The target is an HTH (helix-turn-helix) family transcriptional regulator, or possibly one domain of it. The site combines largely hydrophobic strands with neighboring helices and loops that carry both charged and nonpolar side chains.

Target sequence: MSAKKSFRPKILQTIRQANDNGDAAAAFYEDRRKWAEYLVAMPGLSDRAFRVGYWLSRRMNGDDKCCWYSVPGIAERMGKSERSIRYGIAELRERNVLIVIEEKGKQNCYFLHAPFM

The binder is a nanobody, numbered sequentially along its chain, that starts as: DVQLVESGGGLVQAGGSLRVSCAASGRTDSIILVGWFRQAPGKEREFVAAILWYYGITYYADSVKGRFTISRDSAKNTVYLQMNSLKPEDTAVYYCAAIVRFRIPRIEDPSYYDYWGQGTQVTVSS

Computed backbone of the complex, before any changes:
Amino acid sequence: MSAKKSFRPKILQTIRQANDNGDAAAAFYEDRRKWAEYLVAMPGLSDRAFRVGYWLSRRMNGDDKCCWYSVPGIAERMGKSERSIRYGIAELRERNVLIVIEEKGKQNCYFLHAPFM
Amino acid sequence: DVQLVESGGGLVQAGGSLRVSCAASGRTDSIILVGWFRQAPGKEREFVAAILWYYGITYYADSVKGRFTISRDSAKNTVYLQMNSLKPEDTAVYYCAAIVRFRIPRIEDPSYYDYWGQGTQVTVSS
């Protein structure tokens, strides 16, 4: 069972209020698929960054459209060092394909980004 | 390039309501987040509210939570700030700003916003 869901971030309360359309969930799943293809085709993206990005993307459902994990939690689940995870995340942020929102004392929230989103 | 134009500012009595708008044009497909900031005379710009463009997720400064609501109309490329229960301390020039590259974790820091509007004055009288 995933420790990721120990508490729900405040940010997700807004999503449910603004996003009561089932079509929005279907659109997100299609955009998630296109996002992965965009990364596959991205010149110079490291395998490490791709693996981290893909791993995160698969934890994002159509209702939340994001996921939340600590870096130690990601590292444990992927069998990688925390440093490797931080480097992968940093690369994804630099390439403008991952939005990371940090809340003091809480797990990071991760969102996908691409030009078509 | 992205252009932002605010409108809807004015004079309102304390306890009243006002809605300001931020119309985006140009390369609006590059917008990740739109924020509202305000600046009172002699003070630094302070964060008010922000919305993630694609996701519709909102953020608020503690001083405005429960009174202000940020929203968007993606068909019109416009972001709104509905301000209710206004107080004299809300008096300021209100600016909208856009992030097109999300390289930072802190949305309340104005130095990370790539594009800015010219501002609209909101004055709350007692």

All structures and outcomes here are computed rather than measured, with each effect inferred by comparing predicted interfaces.

At the start, the binder's CDR2 loop lies against target residues including Asp31, Lys65 and Phe111. CDR1 meets target Ile99 and His113, while CDR3 runs along the target from Glu94 to Glu102. Each round mutates the current lead, meaning the best binder design so far.

## Round 1: Four positions in CDR2

Is predicted binding preserved with Tyr55Val, Ile57Tyr, Thr58His and Tyr59Met together?

Result: No, predicted binding is greatly reduced. In the current lead, binder Tyr55 and Ile57 both rest on target Phe111, binder Tyr59 meets target Ile11 and Ile101, and binder Thr58 only grazes the surface. The variant cannot be placed reliably. Disturbing this hydrophobic cluster is a plausible cause, but no single mutation can be blamed.

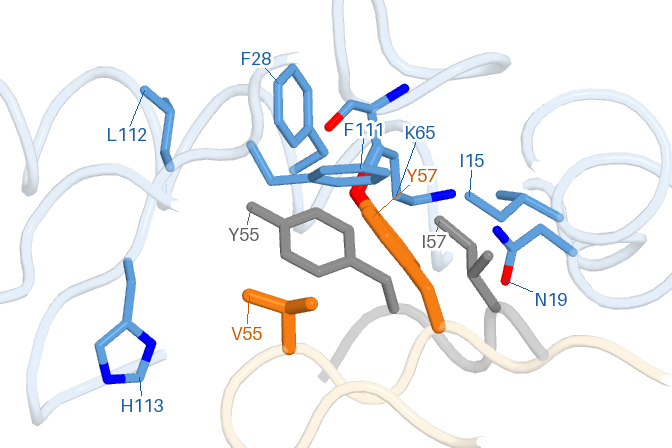
Ile57Tyr and Tyr55Val are shown near target Ile15, Lys65 and Phe111, with old side chains gray, new ones orange and target residues blue. Here and below, any dashes link polar atoms that lie close in one sampled model; the discussion ignores those that don't recur across predictions.

## Round 2: Position 29

In which direction does Asp29Tyr shift predicted affinity?

Result: Downward; affinity is expected to drop. Either side chain at this CDR1 position only brushes target Pro115, so the ring adds no real packing. Elsewhere, binder Phe102 loses its contact with target Ile101, although the local contacts do not explain why.

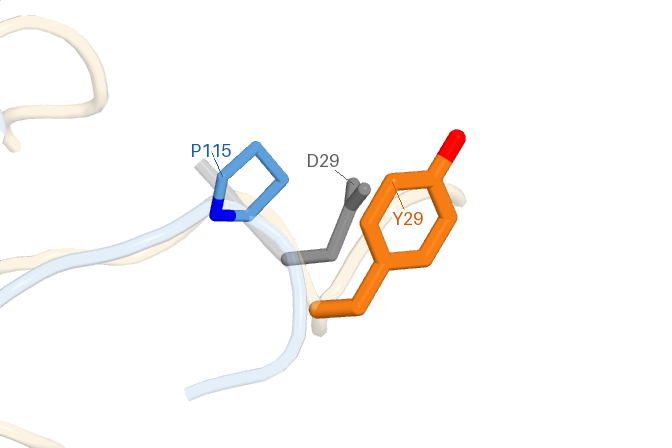
Asp29Tyr is shown beside target Pro115.

## Round 3: CDR2 and CDR3 together

Do Leu52Phe, Tyr54Leu, Tyr55Ser and Pro105Leu together improve predicted binding?

Result: No, they are a predicted regression. The nanobody adopts a different pose, in which its Leu105 lies against target Ile99 and Phe111 and makes a backbone hydrogen bond with target Ala114. Binder Phe52 finds target Ile11, Ile99 and Ile101. However, the hydrogen bonds from the two tyrosines to target Asp31 and Leu112 disappear, and the new contacts apparently fail to compensate.

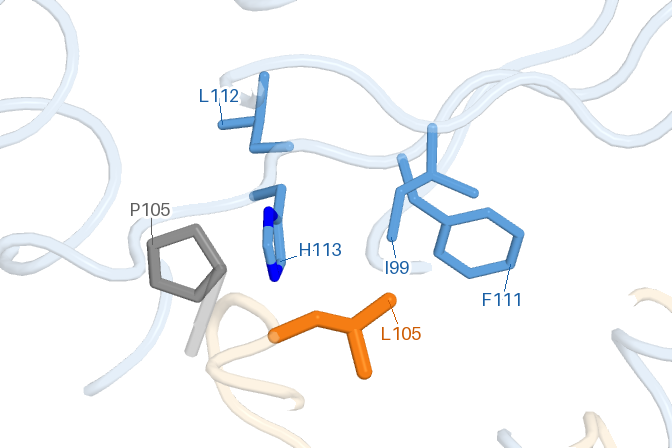
Pro105Leu is shown near target Ile99 and Phe111, with the old binder laid onto the new pose.

## Round 4: Position 32

Does modelled binding hold up in the Ile32Met variant?

Result: No, modelled binding falls sharply. Ile32 in CDR1 sits against target Ile99 and His113, whereas the variant has no dependable pose. Methionine is also hydrophobic, so the compact, branched shape of isoleucine may be what matters.

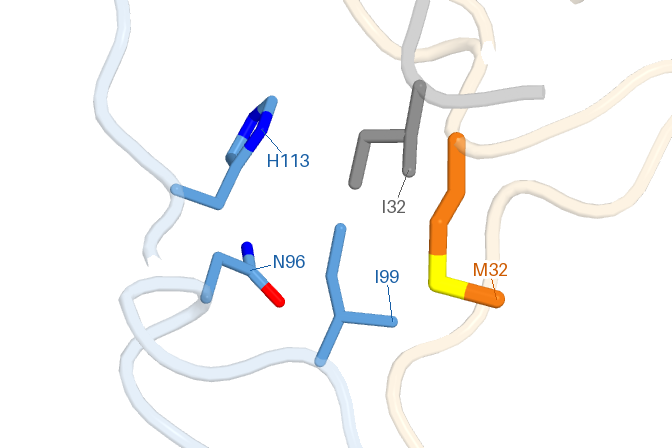
Ile32Met is shown with target Asn96, Ile99 and His113.

## Round 5: Position 55

Which way is Tyr55Asn expected to move affinity?

Result: Steeply downward, according to the prediction. Tyr55 in CDR2 presses against target Lys65 and Phe111 and hydrogen-bonds to the backbone of target Leu112. With asparagine, no convincing complex emerges. Its small amide can form hydrogen bonds but probably cannot replace the broad surface of the ring.

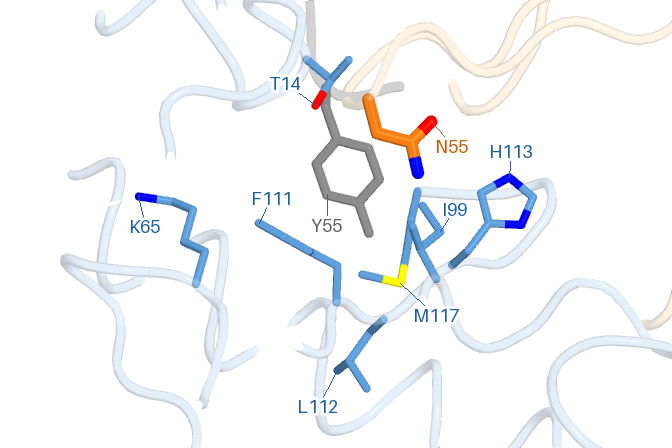
Tyr55Asn is shown with target Lys65, Phe111 and Leu112.

## Round 6: Position 104

Does Ile104Trp represent an improvement in predicted binding?

Result: Yes, a large predicted improvement, and the variant becomes the current lead. Both side chains at this CDR3 position merely skim target Arg93 and Val100, so the local contacts do not explain the gain. Binder Tyr55 newly reaches target Phe28, which suggests an indirect effect on how the nanobody sits.

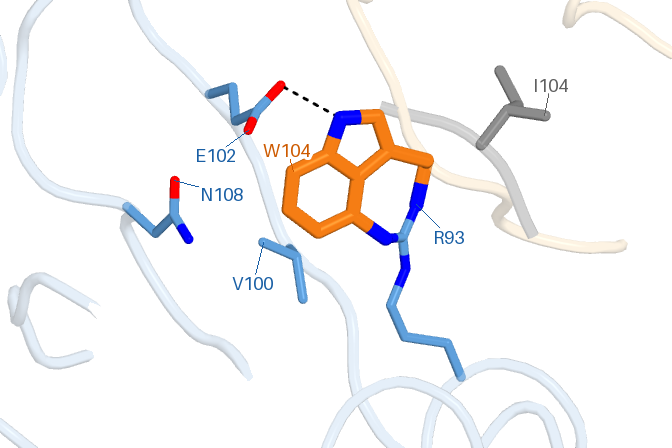
Ile104Trp is shown near target Arg93, Val100, Glu102 and Asn108.

## Round 7: Position 55 with CDR3

Is predicted binding preserved with Tyr55Trp, Pro105Ile, Ile107Val and Glu108Pro together?

Result: Preserved and improved, by prediction, so all four mutations join the current lead. Binder Trp55 keeps the tyrosine's contacts and extends to target Asp31 and Met117. Binder Ile105 trades proline's packing for backbone hydrogen bonds with target Val100 and Glu102, plausibly helped by the backbone NH that proline lacks. Binder Val107 gains target Ile101, while binder Pro108 makes no lasting contact.

The pose also shifts. Binder Phe102 gains packing against target Arg93, Asn96 and Leu98, while some contacts lapse, including a backbone hydrogen bond from binder Val100 to target Asn96. The credit belongs to the combination.

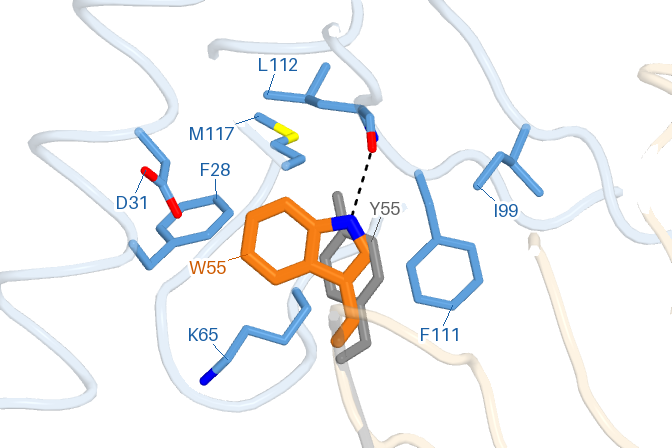
Tyr55Trp is shown among target Phe28, Asp31, Lys65, Phe111 and Met117.

## Round 8: Valine at 55

In which direction does Trp55Val shift computed affinity?

Result: Downward; computed affinity drops a long way. Binder Trp55 spans target Phe28, Asp31, Lys65, Phe111 and Met117, and the valine variant has no reliable placement. Valine is probably too short to bridge these residues, and its side chain cannot hydrogen-bond to the backbone of target Leu112.

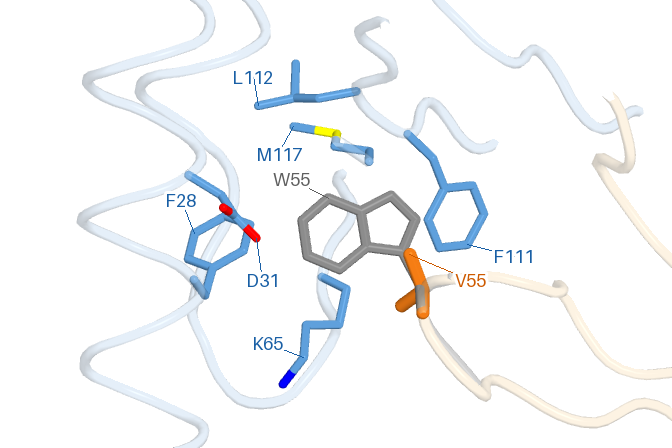
Trp55Val is shown near target Phe28, Lys65 and Phe111, with the variant laid onto the earlier design's pose.

## Round 9: Position 54

Is Tyr54Thr expected to improve binding?

Result: No, a large regression is predicted. Tyr54 in CDR2 hydrogen-bonds to target Asp31 and lies against both it and target Met117. Threonine keeps only the methionine contact, its hydroxyl presumably too close to the backbone to reach the aspartate. New packing between binder Ile105 and target Ile101 does not make up the loss.

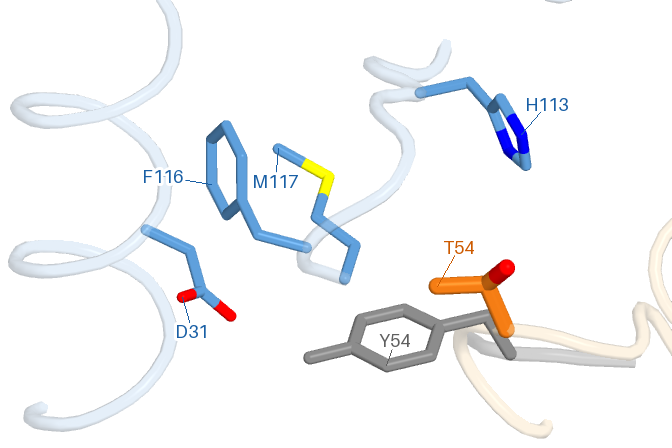
Tyr54Thr is shown with target Asp31, His113 and Met117.

## Round 10: Position 52

Does predicted binding survive Leu52Lys?

Result: No, it is predicted to be much weaker. Leu52 in CDR2 nestles against target Ile101 and Phe111, and with lysine the complex becomes uncertain. Burying a charge against these nonpolar side chains is probably costly.

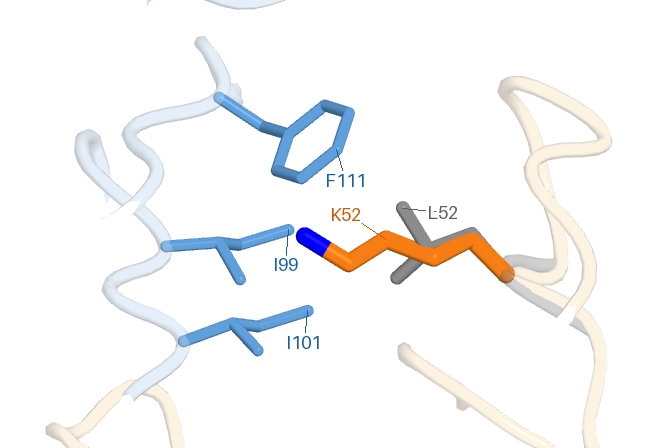
Leu52Lys is shown near target Ile99, Ile101 and Phe111, with the variant laid onto the earlier design's pose.

## Round 11: Position 33

Which way does Leu33Trp move modelled affinity?

Result: Downward, and by a wide predicted margin. Leu33 in CDR1 makes only glancing contact with target Ile101, yet the variant yields no trustworthy pose. The bulky indole may crowd the interface or the binder's own loops, though the contacts do not settle this.

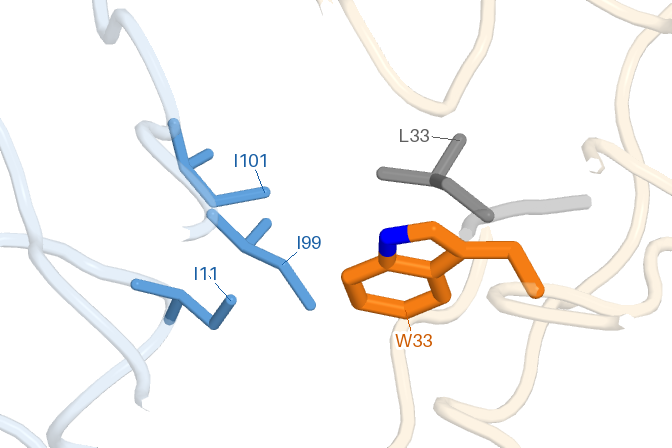
Leu33Trp is shown with target Ile11, Ile99 and Ile101.

## Round 12: Isoleucine at 54

Does Tyr54Ile represent an improvement in computed binding?

Result: No, a computed regression. Binder Ile54 touches target Met117 and His113 but gives up the tyrosine's packing and hydrogen bond with target Asp31. The extra nonpolar contact may explain why it fares less badly than threonine, and both results point to the value of reaching the aspartate.

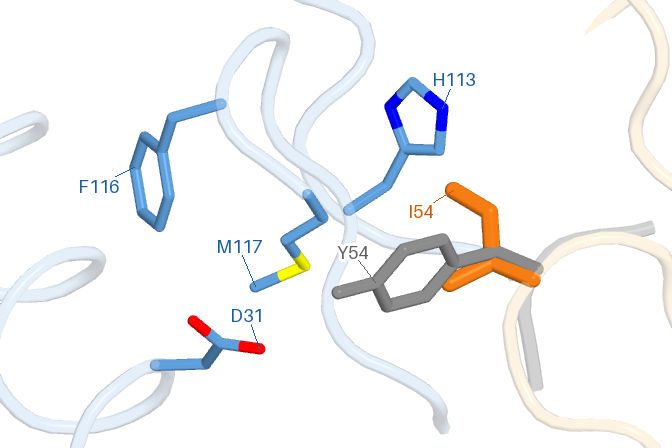
Tyr54Ile is shown with target Asp31, His113 and Met117.

## Round 13: Position 57

Is predicted binding preserved in the Ile57Met variant?

Result: Yes, predicted binding is essentially preserved, and the current lead keeps Ile57. Methionine at this CDR2 position stays on target Phe111 while exchanging target Lys65 for Trp68. Either nonpolar side chain appears to cover the phenylalanine adequately.

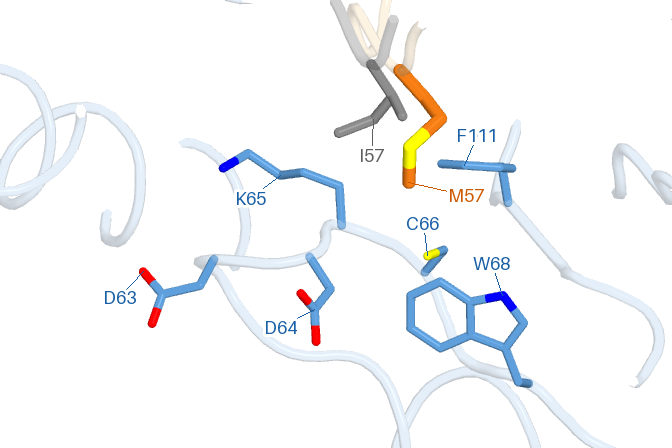
Ile57Met is shown with target Lys65, Trp68 and Phe111.

## Round 14: Serine at 55

In which direction is Trp55Ser expected to shift affinity?

Result: Downward; predicted affinity falls heavily. Binder Trp55 supplies packing from target Phe28 across to Phe111, plus the bond to target Leu112, and the serine variant cannot be positioned with confidence. Alongside valine and asparagine, this suggests that a small side chain is inadequate here whatever its polarity.

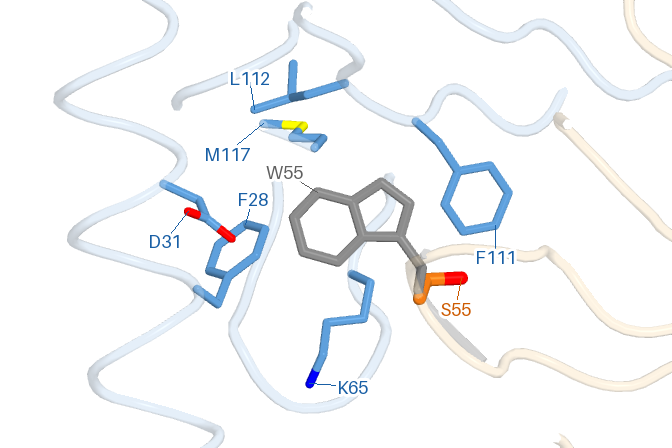
Trp55Ser is shown near target Phe28, Phe111 and Leu112, with the variant laid onto the earlier design's pose.

## Round 15: Position 59

Does Tyr59Trp improve modelled binding?

Result: No; modelled binding is neither better nor worse, so Tyr59 stays in CDR2. Tryptophan retains target Ile101 and adds target Leu12, while binder Ile105 also picks up target Ile101. There seems to be room for a larger ring, but little reward for it.

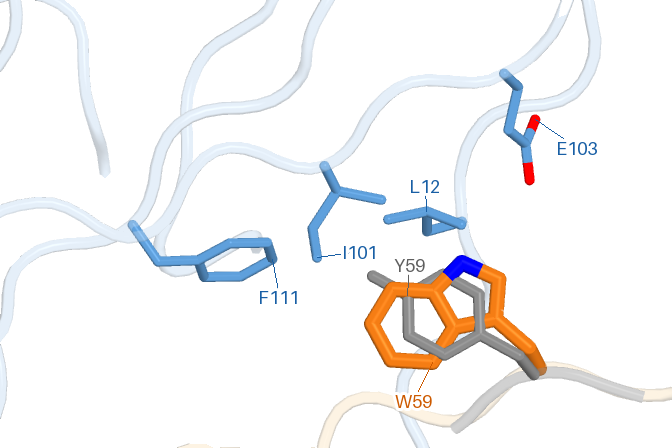
Tyr59Trp is shown with target Leu12 and Ile101.

## Round 16: Position 57 with CDR3

Is predicted binding maintained with Ile57Phe, Phe102Leu, Arg103Lys and Ile105Leu together?

Result: No, predicted binding is reduced. Binder Leu102 loses the ring's packing against target Arg93 and Leu98, although it makes a backbone hydrogen bond to that arginine. Binder Phe57 exchanges target Lys65 for Cys66 and Trp68, binder Lys103 remains peripheral, and binder Leu105 keeps the backbone pairing. A salt bridge also forms between binder Arg106 and target Glu102. Losing the ring at 102 may outweigh the gains, but that mutation is not tested alone.

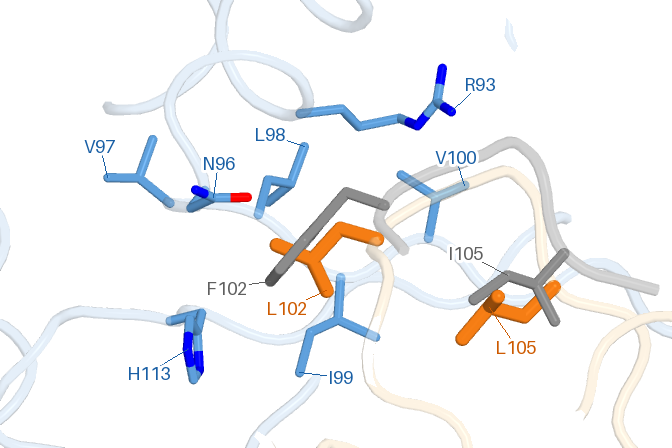
Phe102Leu and Ile105Leu are shown with target Arg93, Asn96, Leu98, Ile99 and Val100.

## Round 17: Isoleucine at 104

Which way does Trp104Ile shift predicted affinity?

Result: Upward; affinity is expected to rise, and the variant becomes the current lead. By now, binder Trp104 lies against target Ile89, Arg93, Val100 and Asn108. Isoleucine contacts target Arg93, Val100 and Glu102, and binder Arg106 gains a salt bridge to that glutamate.

This undoes the mutation of round 6. The intervening changes to CDR3 and the pose may have altered which side chain fits, with the smaller one now letting the charged pair meet.

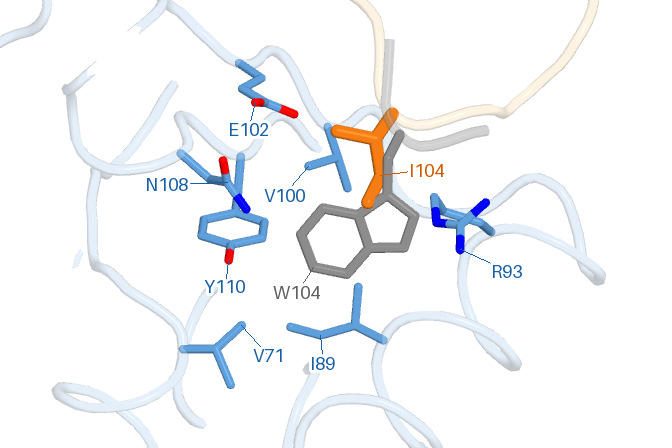
Trp104Ile is shown with target Ile89, Arg93, Val100, Glu102 and Asn108.

## Round 18: Position 58

Does Thr58Asn represent an improvement in predicted binding?

Result: No; predicted binding is about the same, and the current lead keeps Thr58. This CDR2 threonine has no consistent target contact, and asparagine only brushes target Ile11 and Thr14. Exchanging small polar residues at the rim probably matters little.

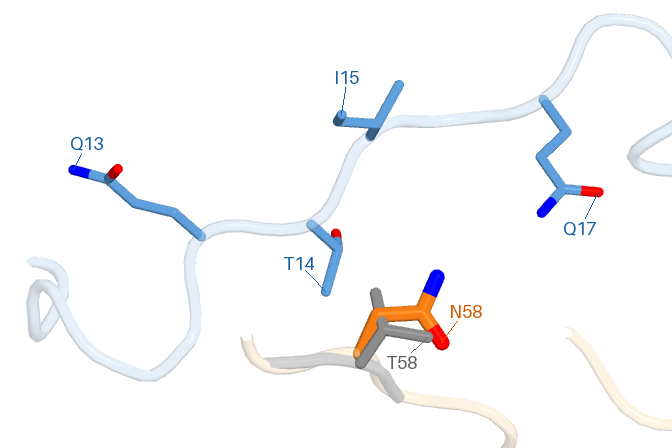
Thr58Asn is shown near target Gln13, Thr14, Ile15 and Gln17.

## What the target wants from a binder

The best design overall comes from round 17 and differs from the start by Tyr55Trp, Pro105Ile, Ile107Val and Glu108Pro. Its interface is modelled with confidence, and its predicted binding is far better than that of the starting design.

Final sequence: DVQLVESGGGLVQAGGSLRVSCAASGRTDSIILVGWFRQAPGKEREFVAAILWYWGITYYADSVKGRFTISRDSAKNTVYLQMNSLKPEDTAVYYCAAIVRFRIIRVPDPSYYDYWGQGTQVTVSS

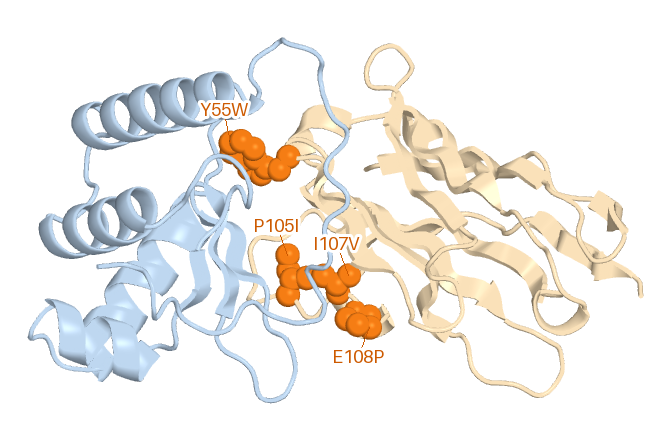
The whole final complex is shown with the target pale blue, the binder pale orange and the side chains that differ from the start as orange spheres.

In CDR2, the predictions favor two aromatic residues that can also donate hydrogen bonds. Binder Tyr54 reaches target Asp31, while binder Trp55 spreads between target Phe28, Lys65 and Phe111 and bonds to the backbone of target Leu112. Nearby, they favor aliphatic side chains, with binder Ile32 on target Ile99 and binder Leu52 on target Phe111. Binder positions 57, 58 and 59 each tolerate a similar residue without gaining from it.

In CDR3, the predictions favor a loop that follows the target's strand. Binder Phe102 covers target Arg93, Leu98 and Ile99, binder Ile105 pairs its backbone with target Val100 and Glu102, binder Arg106 meets the charge of that glutamate, and binder Val107 rests on target Ile101. These features are supported as a set, and the preferred size at binder position 104 appears to depend on the surrounding loop.

The predictions argue against giving the binder a small residue at 55, a shorter side chain at 54, lysine at 52, methionine at 32, or bulky rings at 29 and 33. They favor preserving the two CDR2 aromatics and their hydrophobic surroundings while adjusting the fit of CDR3.